# Mutational analysis of a nanobody designed against an ArsR/SmtB family transcription factor

The target, an ArsR/SmtB family transcription factor from Actinomycetes, had the sequence: MSDSNRLHLLLLLAEGSRSVRELTELSGMSQTLVSHHLTPLREQGLVTVTPRGRSNVYALCCEALAGPVRLLATLAALTPEGADACCADRSA

The starting binder, a nanobody (VHH), had the sequence: EVQLVESGGGLVQPGGSLRLSCTASGMGSHASIMGWYRQAPGNQRELAATITPFGAPKYADSVKGRFTISRDKNTVYLQMNSLKPEDTAVYYCHLYLFLRADYTEDYWGQGTQVTVSS

Residues were numbered sequentially along each chain, without an antibody numbering scheme. The site centred on two helical stretches of the target. Binder Phe54 (CDR2) lay against His8, Leu11 and Leu12 in the first, while all three CDR loops converged on Leu26 in the second, near the acidic Glu22 and Glu25. CDR3 also reached target Arg18, Arg21 and Val57.

Nothing was tested at the bench; all structures and binding effects were model predictions. Each variant carried mutations in the binder and was compared with the baseline, the best design up to that point.

## 1. Positions 31 and 96

The first variant was p.Ala31Pro + p.Tyr96Arg. Ala31 (CDR1) had rested on target Leu26, and Tyr96 (CDR3) had only grazed Arg21 and Glu25. The pair was predicted to favor binding and became the baseline.

Pro31 extended its packing to target Leu12 and Arg18, Arg96 formed a salt bridge with Glu25, and binder Ser29 gained a hydrogen bond to Glu15. Fuller packing, charge pairing or both may have contributed.

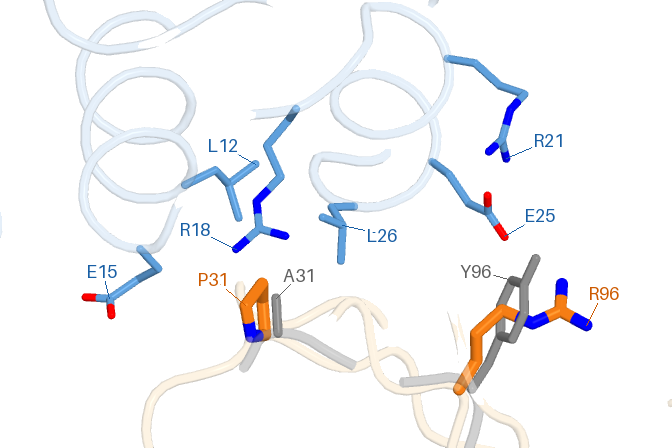
p.Ala31Pro + p.Tyr96Arg near target Leu12, Arg18, Glu25 and Leu26, with old side chains gray, new ones orange and target residues blue. Here and below, any dashes link polar atoms that lie close in one sampled model; some don't hold up in repeat predictions, and the text doesn't count them.

## 2. Positions 30 and 102

In p.His30Arg + p.Asp102Gly, the replaced His30 (CDR1) had made no lasting contact. Asp102 (CDR3) had formed a salt bridge with target Arg21 and a backbone hydrogen bond to Glu22, whose negative charge lay near its own. The modelled complex was tighter, and both mutations were carried forward.

Arg30 likewise found no stable partner, while Gly102 kept the backbone bond. Relief of repulsion from Glu22 plausibly outweighed the lost salt bridge.

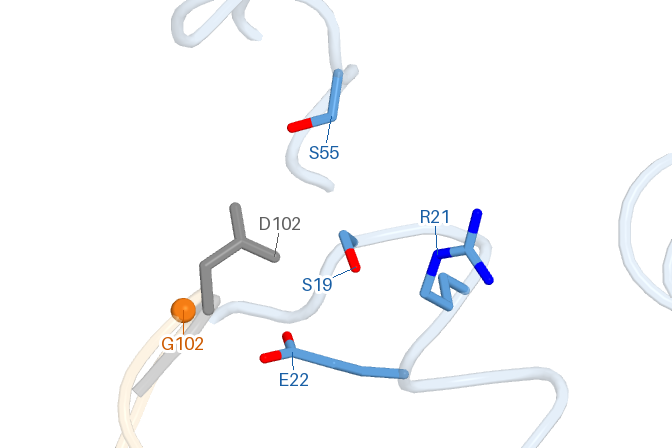
p.Asp102Gly beside target Arg21 and Glu22.

## 3. Positions 31 and 102

The variant p.Pro31Ala + p.Gly102Asp restored two starting residues. Pro31 had contacted target Leu12, Glu15, Arg18 and Leu26, and the Gly102 backbone had bonded to Glu22. This binder was predicted to bind far more weakly and was discarded.

Ala31 packed only on Leu26, although its backbone bonded to Glu15, and binder Ser29 lost its own bond there. Asp102 hydrogen-bonded to target Ser19 and Ser55 but again lay near Glu22. The new bonds apparently could not offset reduced packing and renewed repulsion.

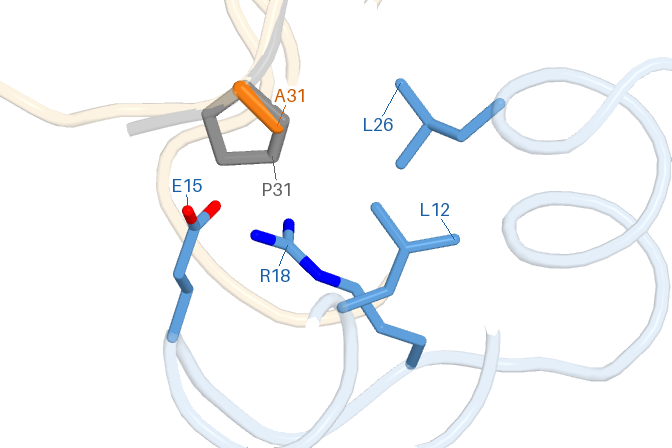
p.Pro31Ala among target Leu12, Glu15, Arg18 and Leu26.

## 4. Positions 31 and 101

Next, p.Pro31Ala + p.Ala101Pro removed the same proline and introduced one in CDR3. Ala101 had packed on target Ser17, Arg18 and Val57, with backbone hydrogen bonds to Ser17 and Arg52. The pair appeared highly unfavorable to predicted binding and was rejected.

Ala31 retained only Leu26. Pro101 still touched Ser17 and Val57 but made neither hydrogen bond, and binder Phe98 lost its backbone bond to Arg18. Proline lacks an amide hydrogen and restricts the backbone, which probably suited this segment poorly.

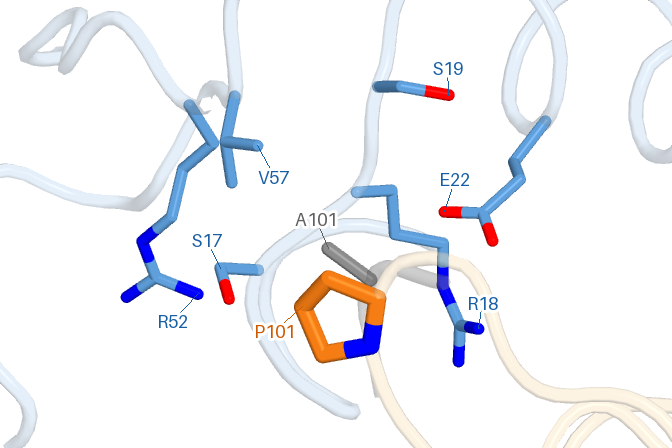
p.Ala101Pro near target Ser17, Arg18, Arg52 and Val57.

## 5. Positions 54 and 103

The mutations p.Phe54Tyr + p.Tyr103Pro altered the ring lying on target His8, Leu11 and Leu12 and a CDR3 residue that skimmed Glu22. The computed complex was looser, so the baseline stood.

Tyr54 preserved the packing, and Pro103 made no steady contact. Binder Arg100 gained interactions with target Glu15, Ser17 and Glu63, but the backbone bonds from Phe98 to Arg18 and Ala101 to Ser17 disappeared, as did Pro31 packing on Arg18. Proline may have reshaped CDR3, though a cost from the tyrosine hydroxyl remained possible.

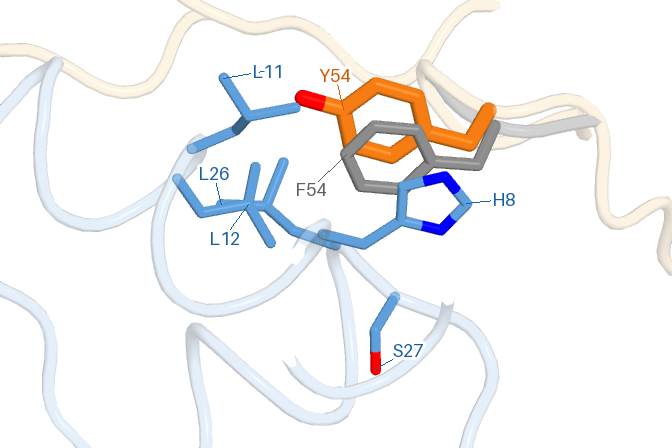
p.Phe54Tyr beside target His8, Leu11 and Leu12.

## 6. Positions 33 and 103

In p.Ile33Phe + p.Tyr103Ile, the outgoing Ile33 (CDR1) had leaned on target Glu25 and Leu26, whereas Tyr103 had scarcely met Glu22. Predicted binding was much weaker, and neither mutation was kept.

The binder could not be placed reliably, so no contacts were available to explain the result. A phenyl ring may have been too bulky beside Leu26.

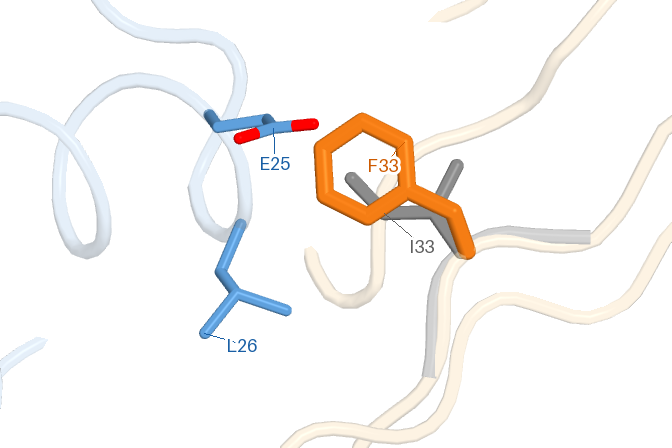
p.Ile33Phe, overlaid on the baseline pose, with target Glu25 and Leu26.

## 7. Positions 29 and 101

The pair p.Ser29Leu + p.Ala101Gly replaced the CDR1 serine bonded to target Glu15 and the alanine seated on Ser17, Arg18 and Val57. It was predicted to be unfavorable and was dropped.

Leu29, whose side chain cannot hydrogen-bond, only brushed Glu15 and Arg70. Gly101 kept just a faint contact with target Arg52, and binder Gly102 lost its bond to Glu22. Removing the methyl group probably both reduced packing and loosened the loop.

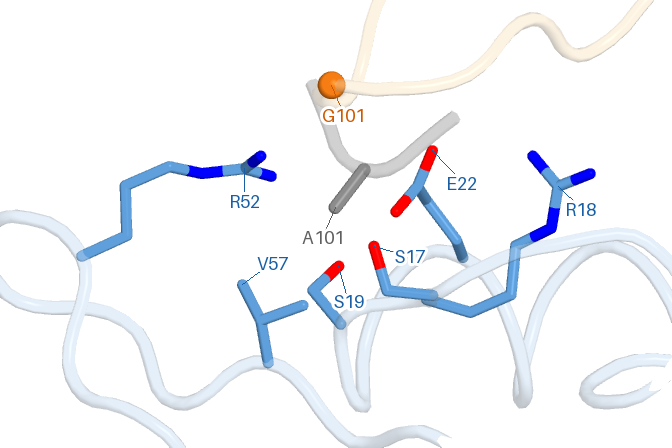
p.Ala101Gly near target Ser17, Arg18, Arg52 and Val57.

## 8. Positions 33 and 54

With p.Ile33Asn + p.Phe54His, polar residues replaced those covering target Glu25 and Leu26 and the His8, Leu11 and Leu12 patch, respectively. The complex was predicted to be far looser, leaving the baseline unchanged.

No dependable binding geometry emerged. Both side chains were probably poor partners for the target's leucines, although their effects could not be separated.

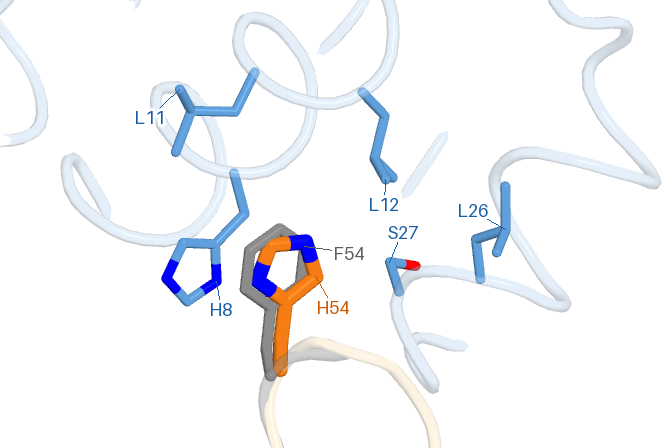
p.Phe54His, superposed on the baseline pose, with target His8, Leu11 and Leu12.

## 9. Positions 31 and 54

The variant p.Pro31Tyr + p.Phe54Val changed two residues that had both touched target Leu12, one also reaching Leu26 and the other His8 and Leu11. It was expected to bind much more weakly and was set aside.

Its placement on the target was uncertain. Tyrosine may have crowded the space that proline filled, while valine was probably too short to replace the ring.

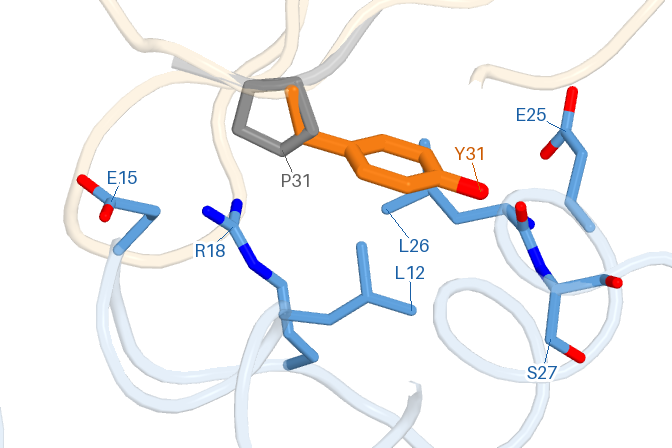
p.Pro31Tyr, overlaid on the baseline pose, with target Leu12, Glu15, Arg18 and Leu26.

## 10. Positions 29 and 101

In p.Ser29Gly + p.Ala101Pro, the original residues had hydrogen-bonded to target Glu15 and to Ser17 and Arg52, respectively. The mutations seemed unfavorable in the model and were not retained.

Gly29 hardly reached Glu15, binder Pro31 lost its packing there, and Pro101 again touched Ser17 and Val57 without hydrogen bonds. The decline was smaller than in variant 4, which shared Pro101, suggesting that Pro31 mattered more than Ser29.

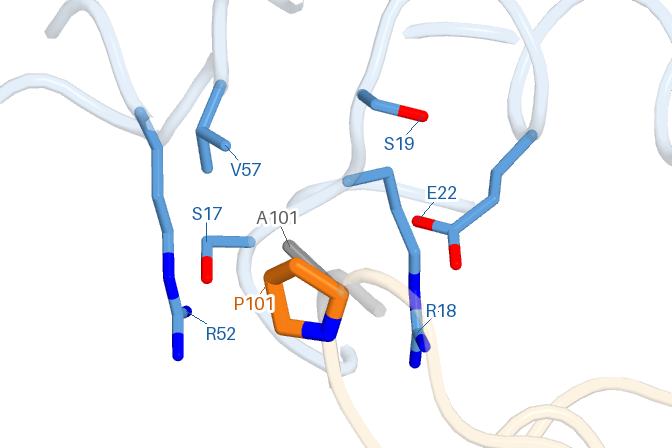
p.Ala101Pro beside target Ser17, Arg18 and Val57.

## 11. Positions 54 and 103

The pair p.Phe54Ile + p.Tyr103Trp exchanged the ring on target His8, Leu11 and Leu12 and enlarged the residue at the fringe of Glu22. The modelled complex was much looser, and the baseline was kept.

Ile54 contacted His8 and Ser27 but neither leucine, while Trp103 remained peripheral. Binder Thr52 gained a bond to the Leu26 backbone, but Pro31 left Leu12 and Glu15, and Ala101 lost its Ser17 bond. Poor coverage of the leucines may have shifted the whole interface.

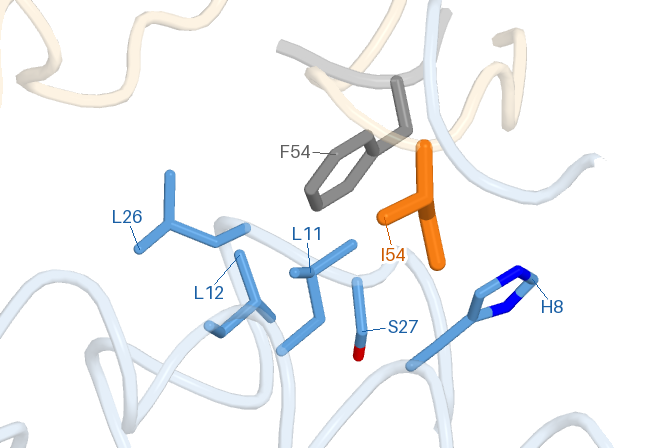
p.Phe54Ile among target His8, Leu11, Leu12 and Ser27.

## 12. Positions 54 and 102

The mutations p.Phe54Leu + p.Gly102Asp again removed that ring, together with the glycine bonded to target Glu22. This binder was predicted to bind far more weakly and was rejected.

Leu54 reached only His8, so hydrophobicity alone seemed insufficient to cover Leu11 and Leu12. Asp102 regained the Arg21 salt bridge, along with the like-charge approach to Glu22. Either change could have been costly.

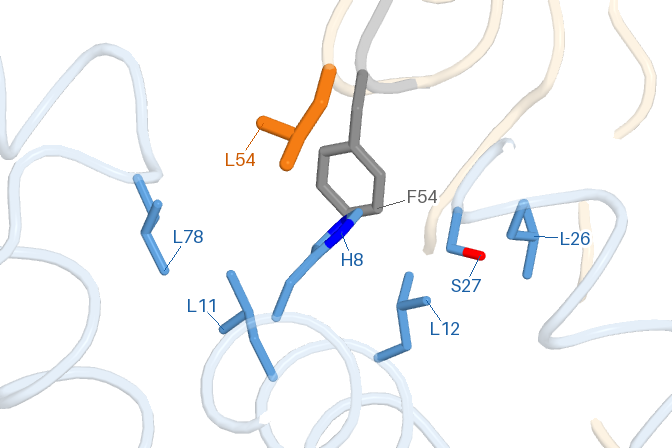
p.Phe54Leu near target His8, Leu11 and Leu12.

## 13. Positions 98 and 100

Both sites in p.Phe98Tyr + p.Arg100Glu lay in CDR3. Phe98 had packed on target Glu22, Glu25 and Leu26 and bonded through its backbone to Arg18; Arg100 had lightly touched Ser17, Arg18 and Glu22. The pair appeared inconsequential for predicted binding and was not adopted.

Tyr98 kept most contacts and hydrogen-bonded to Glu25, while binder Arg96 lost its salt bridge to that residue. One polar interaction may simply have replaced another. Glu100 stayed marginal.

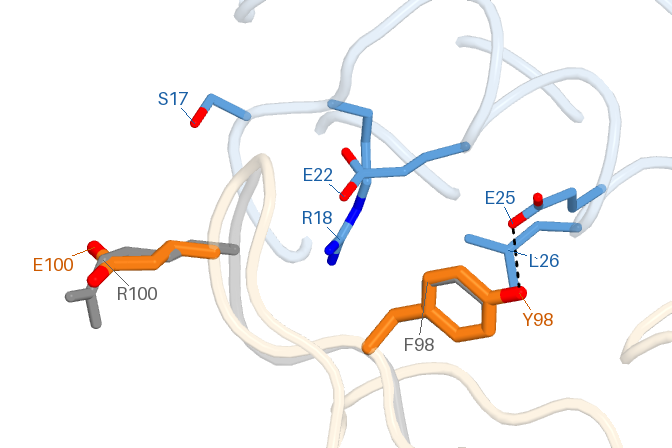
p.Phe98Tyr + p.Arg100Glu with target Ser17, Arg18, Glu22, Glu25 and Leu26.

## 14. Positions 54 and 98

In p.Phe54Val + p.Phe98Ile, branched aliphatic residues replaced the rings on the target's Leu11 and Leu12 patch and its Glu22 to Leu26 stretch. The complex was predicted to be far looser, and the baseline remained.

The model found no convincing arrangement. Lost aromatic packing was a plausible cause, but Val54 had also appeared in the similarly affected variant 9, so the role of Ile98 was unresolved.

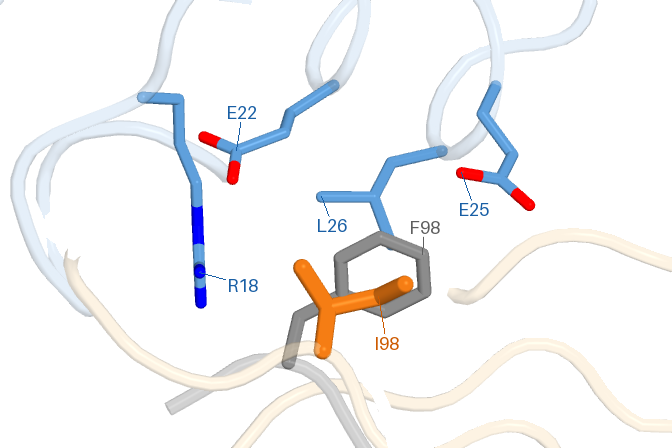
p.Phe98Ile beside target Arg18, Glu22, Glu25 and Leu26.

## 15. Positions 101 and 102

The variant p.Ala101Tyr + p.Gly102His enlarged two small residues that had met target Ser17, Arg18, Arg52 and Val57, and Glu22, respectively. Computed binding was weaker, and the variant was discarded.

Tyr101 held no stable contact. His102 packed on target Arg18, Glu22, Arg52 and Val57 and hydrogen-bonded to Glu22 and Arg52. These gains apparently did not replace the close backbone fit that alanine allowed.

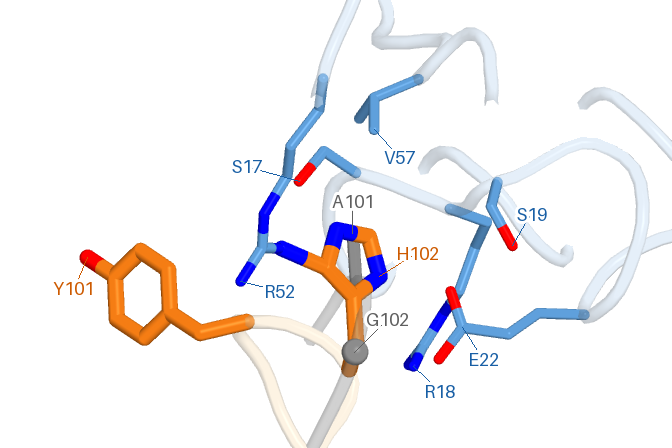
p.Ala101Tyr + p.Gly102His near target Arg18, Glu22, Arg52 and Val57.

## 16. Positions 29 and 103

In p.Ser29Arg + p.Tyr103Leu, the serine had hydrogen-bonded to target Glu15, and the tyrosine had grazed Glu22. The pair was predicted to favor binding and became the baseline.

Arg29 formed a salt bridge with Glu15 and packed on both Glu15 and the like-charged Arg70. Leu103 remained peripheral, and binder Ala101 gained another bond to Ser17. The salt bridge offered the simplest explanation, although an indirect effect of Leu103 was not excluded.

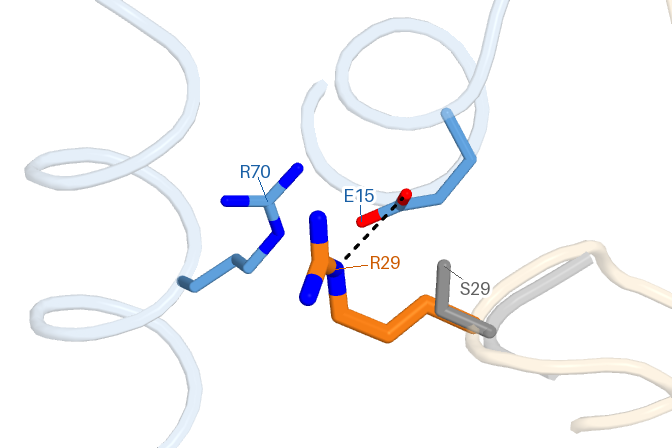
p.Ser29Arg with target Glu15 and Arg70.

## The final design and the preferences of the target

The best design overall was variant 16, with the sequence: EVQLVESGGGLVQPGGSLRLSCTASGMGRRPSIMGWYRQAPGNQRELAATITPFGAPKYADSVKGRFTISRDKNTVYLQMNSLKPEDTAVYYCHLRLFLRAGLTEDYWGQGTQVTVSS

It carried p.Ser29Arg + p.His30Arg + p.Ala31Pro + p.Tyr96Arg + p.Asp102Gly + p.Tyr103Leu. Its interface was modelled with confidence, and its predicted binding far exceeded that of the starting nanobody.

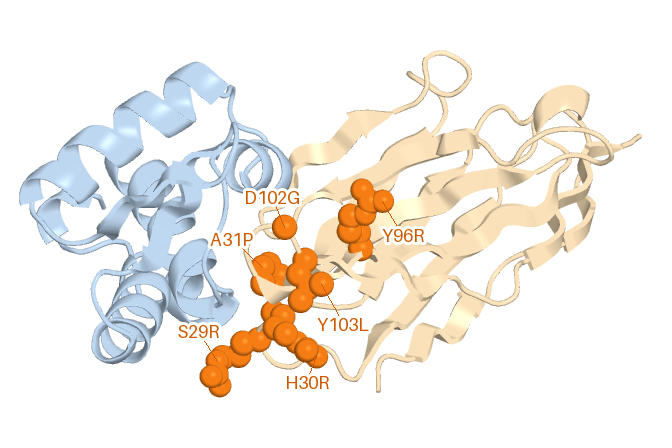
The final complex, with the target pale blue, the binder pale orange and side chains differing from the start as orange spheres.

Because mutations came in pairs, preferences at single positions remained inferences. The predictions favored a hydrophobic centre, with binder Phe54 covering target Leu11 and Leu12, Pro31 spanning Leu12 and Leu26, and Ile33, Thr52, Pro53 and an aromatic residue at 98 surrounding Leu26. They also favored Arg29 opposite target Glu15, and small residues, Ala101 and Gly102, that let the CDR3 backbone bond to Ser17 and Glu22. Arg30, Arg96 and Leu103 made no firm contacts in the final model, so their value was less clear.

The predictions argued against replacing Phe54, especially with aliphatic residues or histidine, and against changing Pro31 or Ile33. They also disfavored leucine or glycine at 29, proline, glycine or tyrosine at 101, and an acidic side chain at 102 beside target Glu22.